Minibinder variants against human APOBEC-2

The target is the CMP/dCMP-type deaminase domain of the human C->U-editing enzyme APOBEC-2.

Target sequence: GRNKTFLCYVVEAQGKGGQVQASRGYLEDEHAAAHAEEAFFNTILPAFDPALRYNVTWYVSSSPCAACADRIIKTLSKTKNLRLLILVGRLFMWEEPEIQAALKKL

Starting binder sequence: GLSVAEVRRRIAEALSRFGEVKEVTIFEDRGNYFLFFDVEHPRYRLRGAFRLDARSRRVEEVVVFLDSDDPEVKERVRRLIEEIERILRQIQ

This is the structural model for those sequences.
């Protein structure tokens, strides 16, 4: 079988009044040859309102590949109203995930 | 089996032993049930996402984040994960 990346997300949108609106979903690799990380940027991110601030948390089963990590960095540099937290986990985690690549963006 | 609401309630009760439950959400999408949870404690944060395949009734994906290095907390969380899986499999 193919190696798949499981990606669940929580998107929290905060308006000027301080209200937080949350939405949740999931993505798998196999969509149009895009990895789940790129699928998020191609299909979900475009709907973001530039007047709102977004805190996005990804729950991923494995670390992003080099191409996806590159896309993440480029996207964060262009999207100033987005903060991305990537939580990398494993089935039955007894050691904490060590890699938090997206935590470096503000 | 149990309703989604009853399963959510049981999972929230199990999670409450670990701190303040900030989130417990279950939803169905494309033949899967997903659980998201977020528990806040003075000494750690415990978050997770689980995917259950509705047909096979197997938990196929588990992501758990725990920022504690306390071995006792880690072991309690391991047992909690097993408990959550058992509860999730009871969804009708």
């Amino acid at each position: 079988g193919r190696n798949k990346t499981f990606l669940c997300y929580v998107v929290e949108a905060q308006g000027k009044g301080g209200q937080v609106q949350a939405s949740r979903g999931y993505l798998e690799d196999e969509h149009a040859a895009a990895h789940a990380e790129e699928a998020f940027f191609n299909t979900i991110l475009p709907a973001f309102d530039p007047a709102l601030r977004y805190n996005v948390t990804w729950y991923v089963s494995s670390s992003p590949c080099a191409a996806c990590a590159d896309r993440i960095i480029k996207t964060l540099s262009k999207t100033k109203n987005l903060r991305l937290l990537i939580l990398v986990g494993r089935l039955f985690m007894w050691e904490e995930p060590e890699i938090q690549a997206a935590l470096k963006k503000l | 089996g149990l309703s989604v609401a009853e399963v959510r309630r049981r999972i929230a009760e199990a999670l409450s032993r670990f701190g303040e439950v900030k989130e417990v959400t279950i939803f169905e999408d494309r033949g899967n049930y997903f659980l998201f949870f977020d528990v806040e404690h003075p000494r750690y944060r415990l978050r997770g996402a689980f995917r259950l395949d509705a047909r096979s009734r197997r938990v196929e994906e588990v992501v758990v984040f725990l920022d504690s290095d306390d071995p006792e907390v880690k072991e309690r969380v391991r047992r909690l994960i097993e408990e959550i899986e058992r509860i999730l499999r009871q969804i009708q």

All structures and binding effects here are predicted by computation, not measured at the bench.

Variant 1 changes D to Q at position 29, F to L at position 36 and V to A at position 63. With these mutations, the binder likely ranks above the starting design, which has no reliable predicted placement on the target. Loop residue Q29 now rests on target G25 and Y26 and hydrogen bonds to the Y26 backbone. On the binder's strands, L36 meets target C8, R24 and Y59, and A63 meets target F6. Smaller side chains may let the two sheets approach, but no single mutation can take the credit. This variant becomes the baseline.

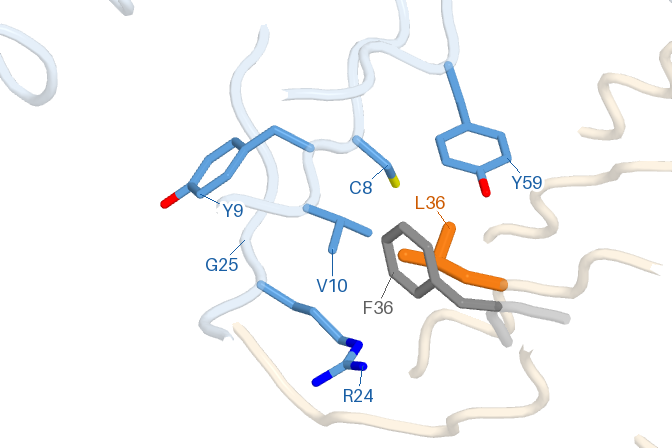
F to L at position 36 near target C8, R24 and Y59, with the old side chain gray, the new one orange and target residues blue. Only one of the repeated predictions is pictured each time, with dashes for its possible hydrogen bonds; the text counts only contacts that most of the models share.

Variant 2, L to Y at position 36, A to R at position 49 and R to D at position 51, is predicted to be affinity-lowering. The binder no longer docks convincingly. In the baseline, L36 fits against target C8, R24 and Y59, A49 against target F6 and Y59, and R51 against target F6 and Y26. D51 could relieve repulsion from target K4, but the added bulk and altered charges plausibly suit this aromatic surface poorly. The baseline stays.

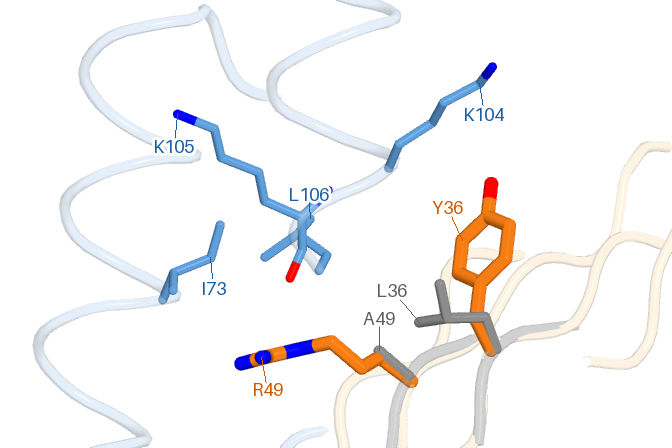
A to R at position 49 and L to Y at position 36, with the old binder laid onto the new pose and target I73, K104, K105 and L106 drawn.

Here's what variant 3, E to W at position 23, does to this binder: it leaves predicted affinity about the same. This first-strand position trades a salt bridge with target R24 for packing against target V10 and Y59. The binder shifts, its E60 pairs with target R90, and its Q29 loses the hydrogen bond to target Y26. Gains and losses seem to cancel, and E23 stays.

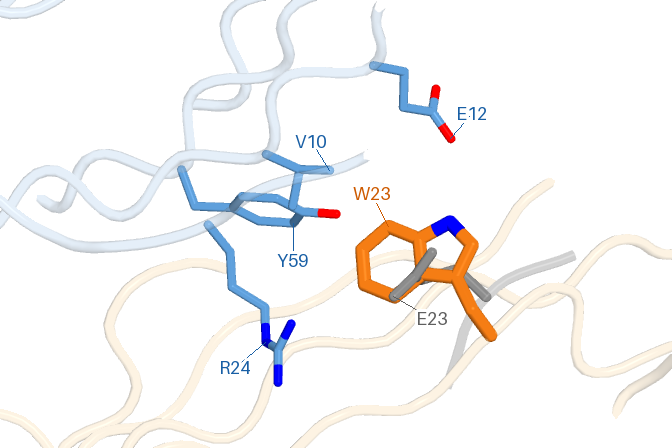
E to W at position 23, with target V10, E12, R24 and Y59.

With F to W at position 34, variant 4 likely ranks below the baseline. F34, on the binder's second strand, lies against target F6, C8 and Y26, whereas W34 yields no dependable binding geometry. The larger ring probably lacks room between the sheets, and the mutation is dropped.

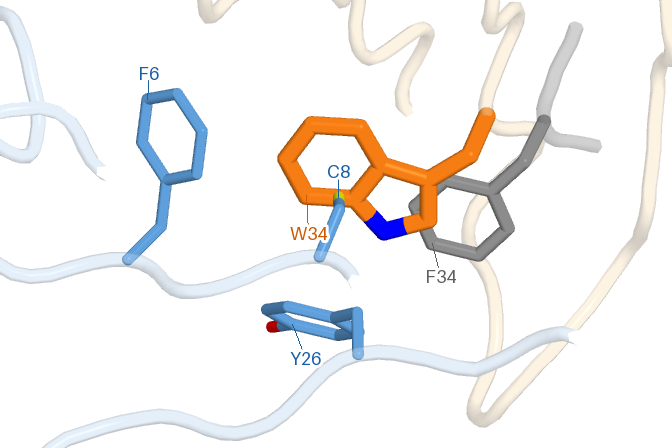
F to W at position 34, with target F6, C8 and Y26.

Variant 5, T to Q at position 25 and A to W at position 49, is modelled as affinity-lowering. Binder T25 normally touches target R24, and A49, on the third strand, tucks against target F6 and Y59. After the mutations the binder's placement is uncertain. An indole in place of a methyl group could crowd the interface, although Q25 may share the blame. Neither is kept.

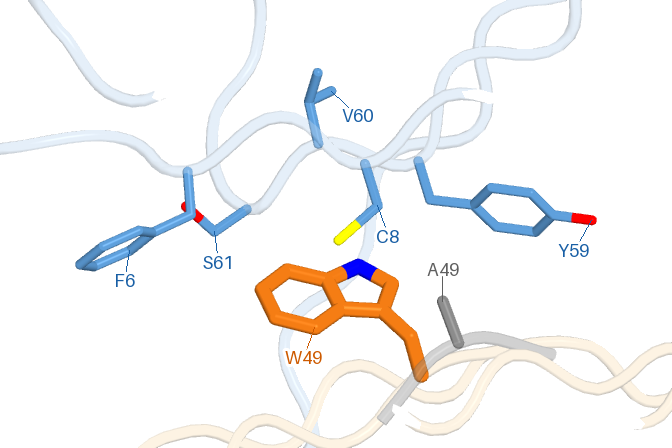
A to W at position 49, with target F6, C8 and Y59.

Variant 6 changes F to D at position 27, A to F at position 49 and E to W at position 60, and this lowers predicted affinity. No well-defined complex emerges. Binder E60 has no lasting target contact in the baseline, so the likelier causes are removing the F27 ring from target R24 and G25, or forcing a ring into the space A49 occupies by target F6 and Y59. The baseline stands.

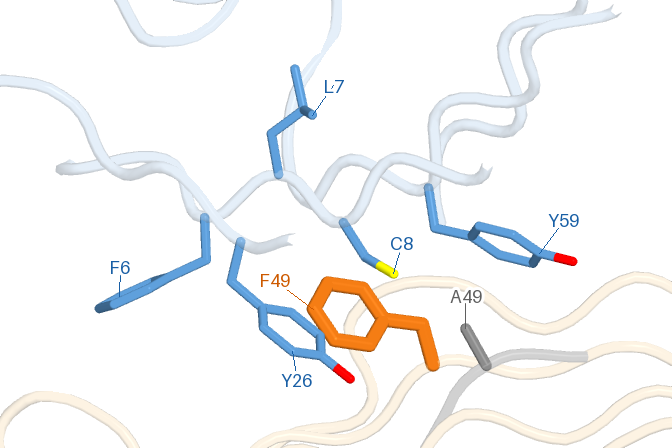
A to F at position 49, with target F6, C8, Y26 and Y59.

With L to F at position 36 and R to W at position 47, variant 7 likely ranks below the baseline. The fit of binder L36 against target C8, R24 and Y59, and of binder R47 against target L87, gives way to an unresolved placement. The starting design also carries F36 and variant 2 carries Y36, suggesting that a ring is too bulky here, though no variant isolates it. Both mutations are dropped.

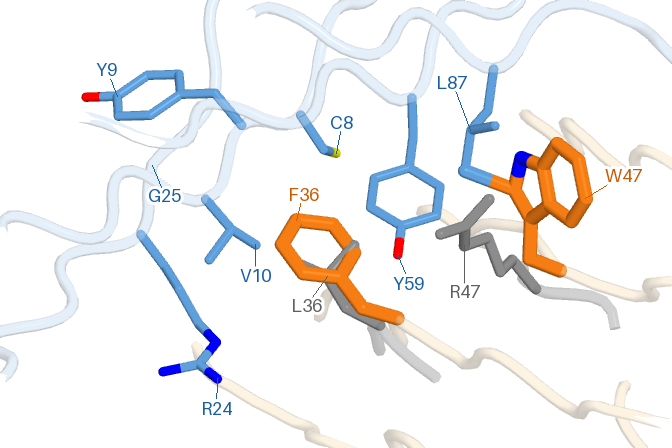
L to F at position 36 and R to W at position 47, with target C8, R24, Y59 and L87.

Variant 8, E to W at position 61, is predicted to be affinity-preserving. On the binder's fourth strand, E61 touches target F6, while W61 reaches target G89 and R90 in a shifted pose. Binder R30 gains hydrogen bonds to target Y26, but binder L36, A49 and R51 lose packing with target Y59, F6 and Y26, respectively. The exchange looks even and is not carried forward.

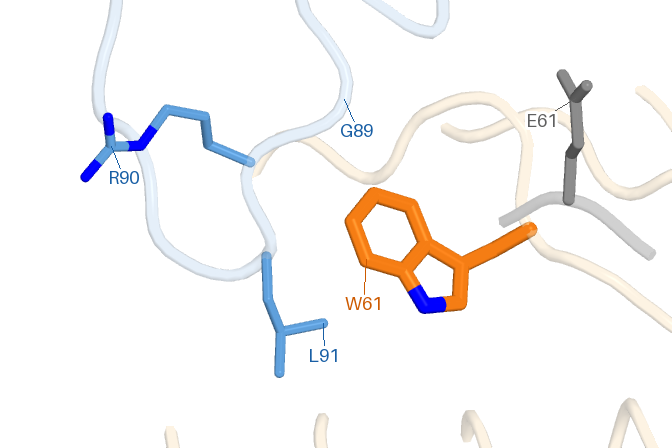
E to W at position 61, with the old binder laid onto the new pose and target G89, R90 and L91 drawn.

Variant 9 changes Q to Y at position 29, F to M at position 34 and V to D at position 64, which keeps predicted affinity roughly unchanged. Y29 hydrogen bonds to target Y9 instead of the target Y26 backbone. M34 retains target C8 and Y26, and D64 adds a further hydrogen bond to the backbone of target R90. As the binder moves, its positions 34, 49, 61 and 63 all lose target F6, which may offset the gains. The baseline stays.

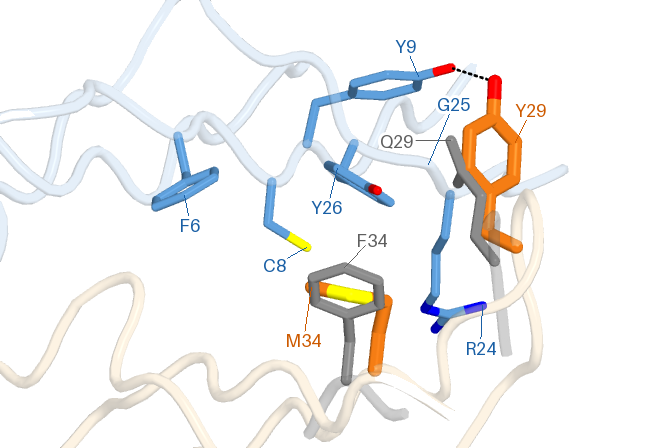
Q to Y at position 29 and F to M at position 34, with target F6, C8, Y9, G25 and Y26.

With I to E at position 81, variant 10 likely ranks above the baseline. This position is on the binder's second helix, and neither side chain holds a persistent target contact. The pose adjusts so that binder R30 meets target Y26 and binder V62 meets target S61, while some other packing on target F6 and Y26 disappears. The contacts do not clearly explain the gain. E81 joins the baseline.

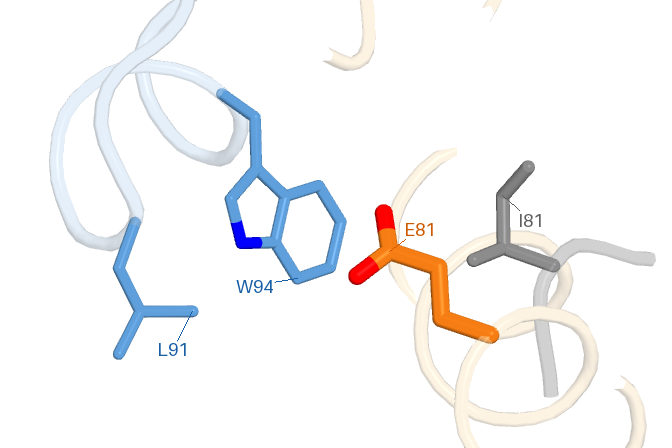
I to E at position 81, with target L91 and W94.

Variant 11, A to Y at position 63, is computed to be affinity-preserving. In the current baseline, A63 only grazes target Y59, V60, L87 and G89, whereas Y63 leans on target F6 and S61. The binder shifts, regaining other packing on target F6 but giving up the R30 and V62 contacts it has just acquired. A ring seems tolerated without net benefit, and A63 stays.

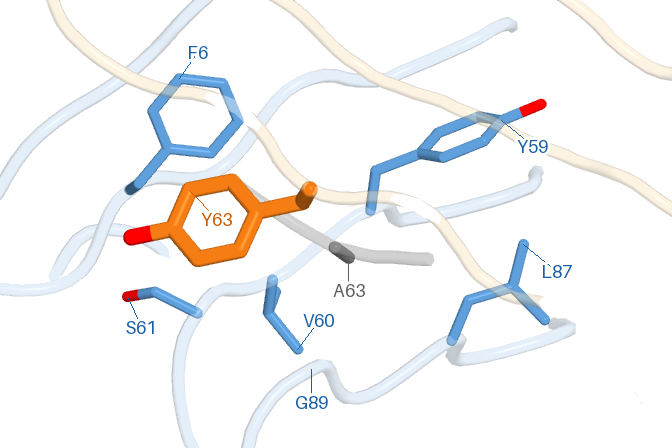
A to Y at position 63, with target F6, Y59 and S61.

Here's what variant 12, V to L at position 77, does: it leaves expected affinity about level. On the binder's second helix, V77 has no sustained contact and L77 only brushes target R90. Binder F65 swaps target L87 for M93. This conservative mutation at the periphery appears to matter little and is not kept.

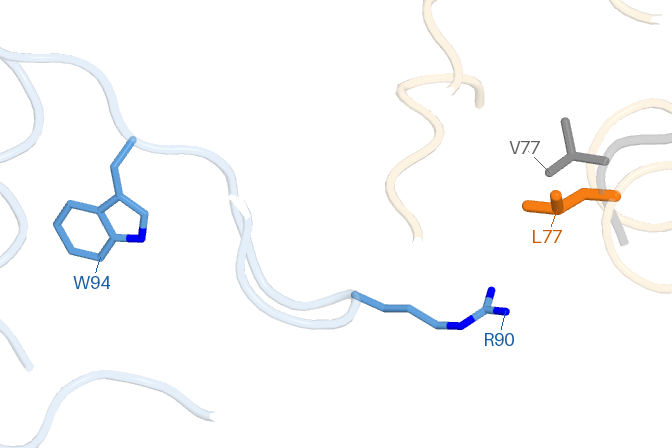
V to L at position 77, with target R90 and W94.

With K to E at position 22 and E to K at position 81, variant 13 likely ranks alongside the baseline. Position 22 makes no consistent contact either way. K81 brings a positive charge near target R90, and binder V62 picks up target C8. The tolerated reversal suggests that negative charge at 81 is not essential, although E22 could be compensating. The baseline is unchanged.

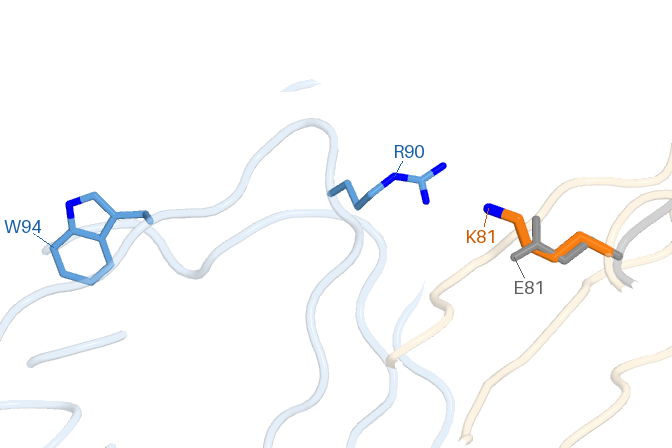
E to K at position 81, with target R90 and W94.

Variant 14, A to V at position 49, is predicted to be affinity-lowering. V49 keeps alanine's contacts with target C8 and Y59 and adds target F6, but the binder moves. Despite some new packing elsewhere, binder R30, R51 and V62 lose target Y26, F6 and S61, respectively. Even modest bulk here seems to disturb the fit, consistent with the variants carrying R, W or F at this position. A49 stays.

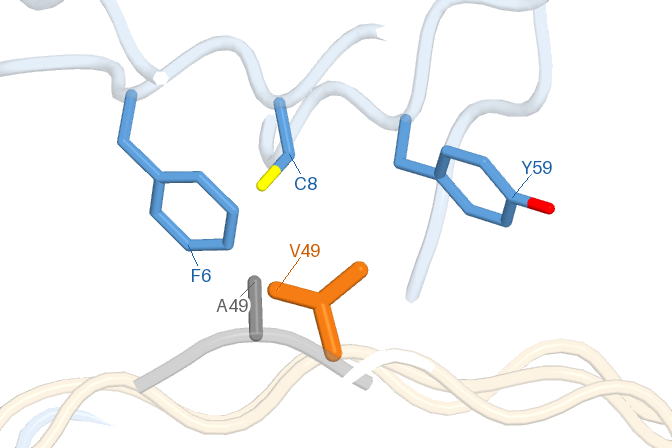
A to V at position 49, with target F6, C8 and Y59.

Variant 15 changes T to D at position 25 and F to N at position 65, and this raises predicted affinity slightly. D25 replaces a hydrogen bond to target R24 with a salt bridge, while binder E23 loses its own bridge to that arginine. N65 touches target L87 as F65 does. Relocating a charge pair rather than adding one may explain why the gain is small, though the mutations are not tested apart. Both enter the baseline.

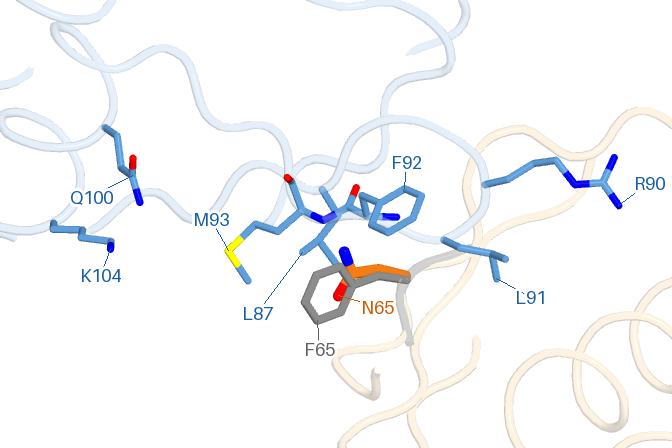
F to N at position 65, with target L87, R90 and M93.

With F to P at position 34, variant 16 likely ranks far above the baseline. P34 keeps target Y26 and lets go of target C8. Around it, binder N32 settles against target Y26, binder R51 hydrogen bonds to the same tyrosine, and binder L36 reaches target V10. Proline often disrupts strands, but here its compact ring may let neighboring residues close in. That fits the poor outcome with tryptophan and the neutral variant containing methionine, although backbone stiffening could also contribute. P34 is kept.

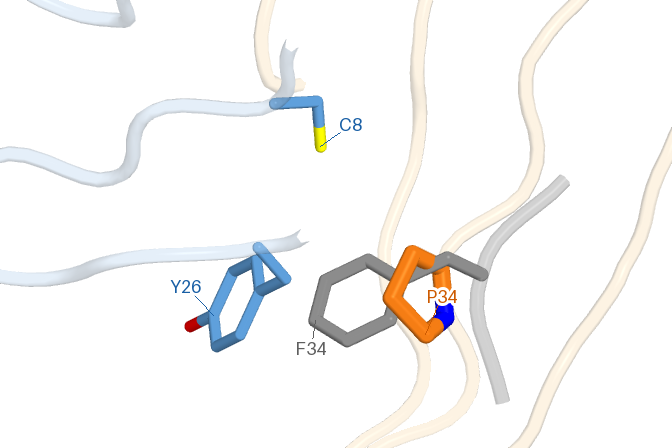
F to P at position 34, with target C8 and Y26.

Variant 16 is the best design overall, differing from the start by D25, Q29, P34, L36, A63, N65 and E81. It is predicted to bind far better than the starting design, with moderate confidence in the modelled interface.

Final binder sequence: GLSVAEVRRRIAEALSRFGEVKEVDIFEQRGNYPLLFDVEHPRYRLRGAFRLDARSRRVEEVAVNLDSDDPEVKERVRRLEEEIERILRQIQ

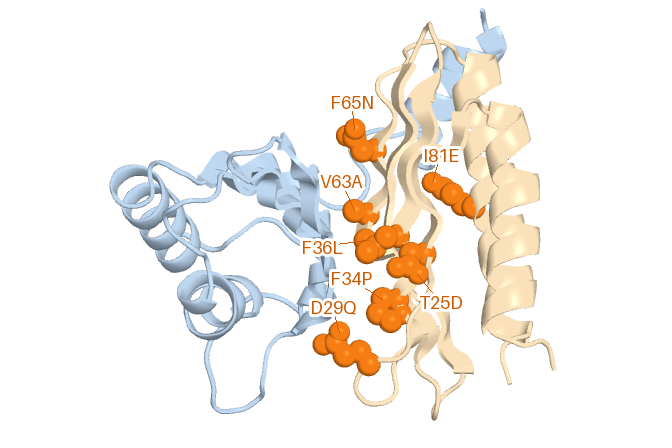
The whole final complex, with the target pale blue, the binder pale orange and side chains that differ from the start as orange spheres.

The predictions favor a binder that lays its strands closely over target F6, C8, V10, Y59 and L87 and surrounds target Y26. At the center they favor compact side chains: proline at binder position 34, alanine at 49 and, less directly supported, leucine at 36. Binder Q29, R30 and R51 supply hydrogen bonds to target Y26, with N32 and P34 packed against it. Target R24 is met by an acidic side chain at binder position 25 and a ring at 27. Binder R47, E60, V62, A63 and N65 cover the rest of the surface around target F6, Y59 and L87.

The predictions argue against anything larger than alanine at binder position 49, tryptophan at 34 and probably aromatic rings at 36. Large aromatics at 23, 61 or 63 rearrange contacts without improving expected affinity. Against this target, a close central fit appears to count for more than added bulk.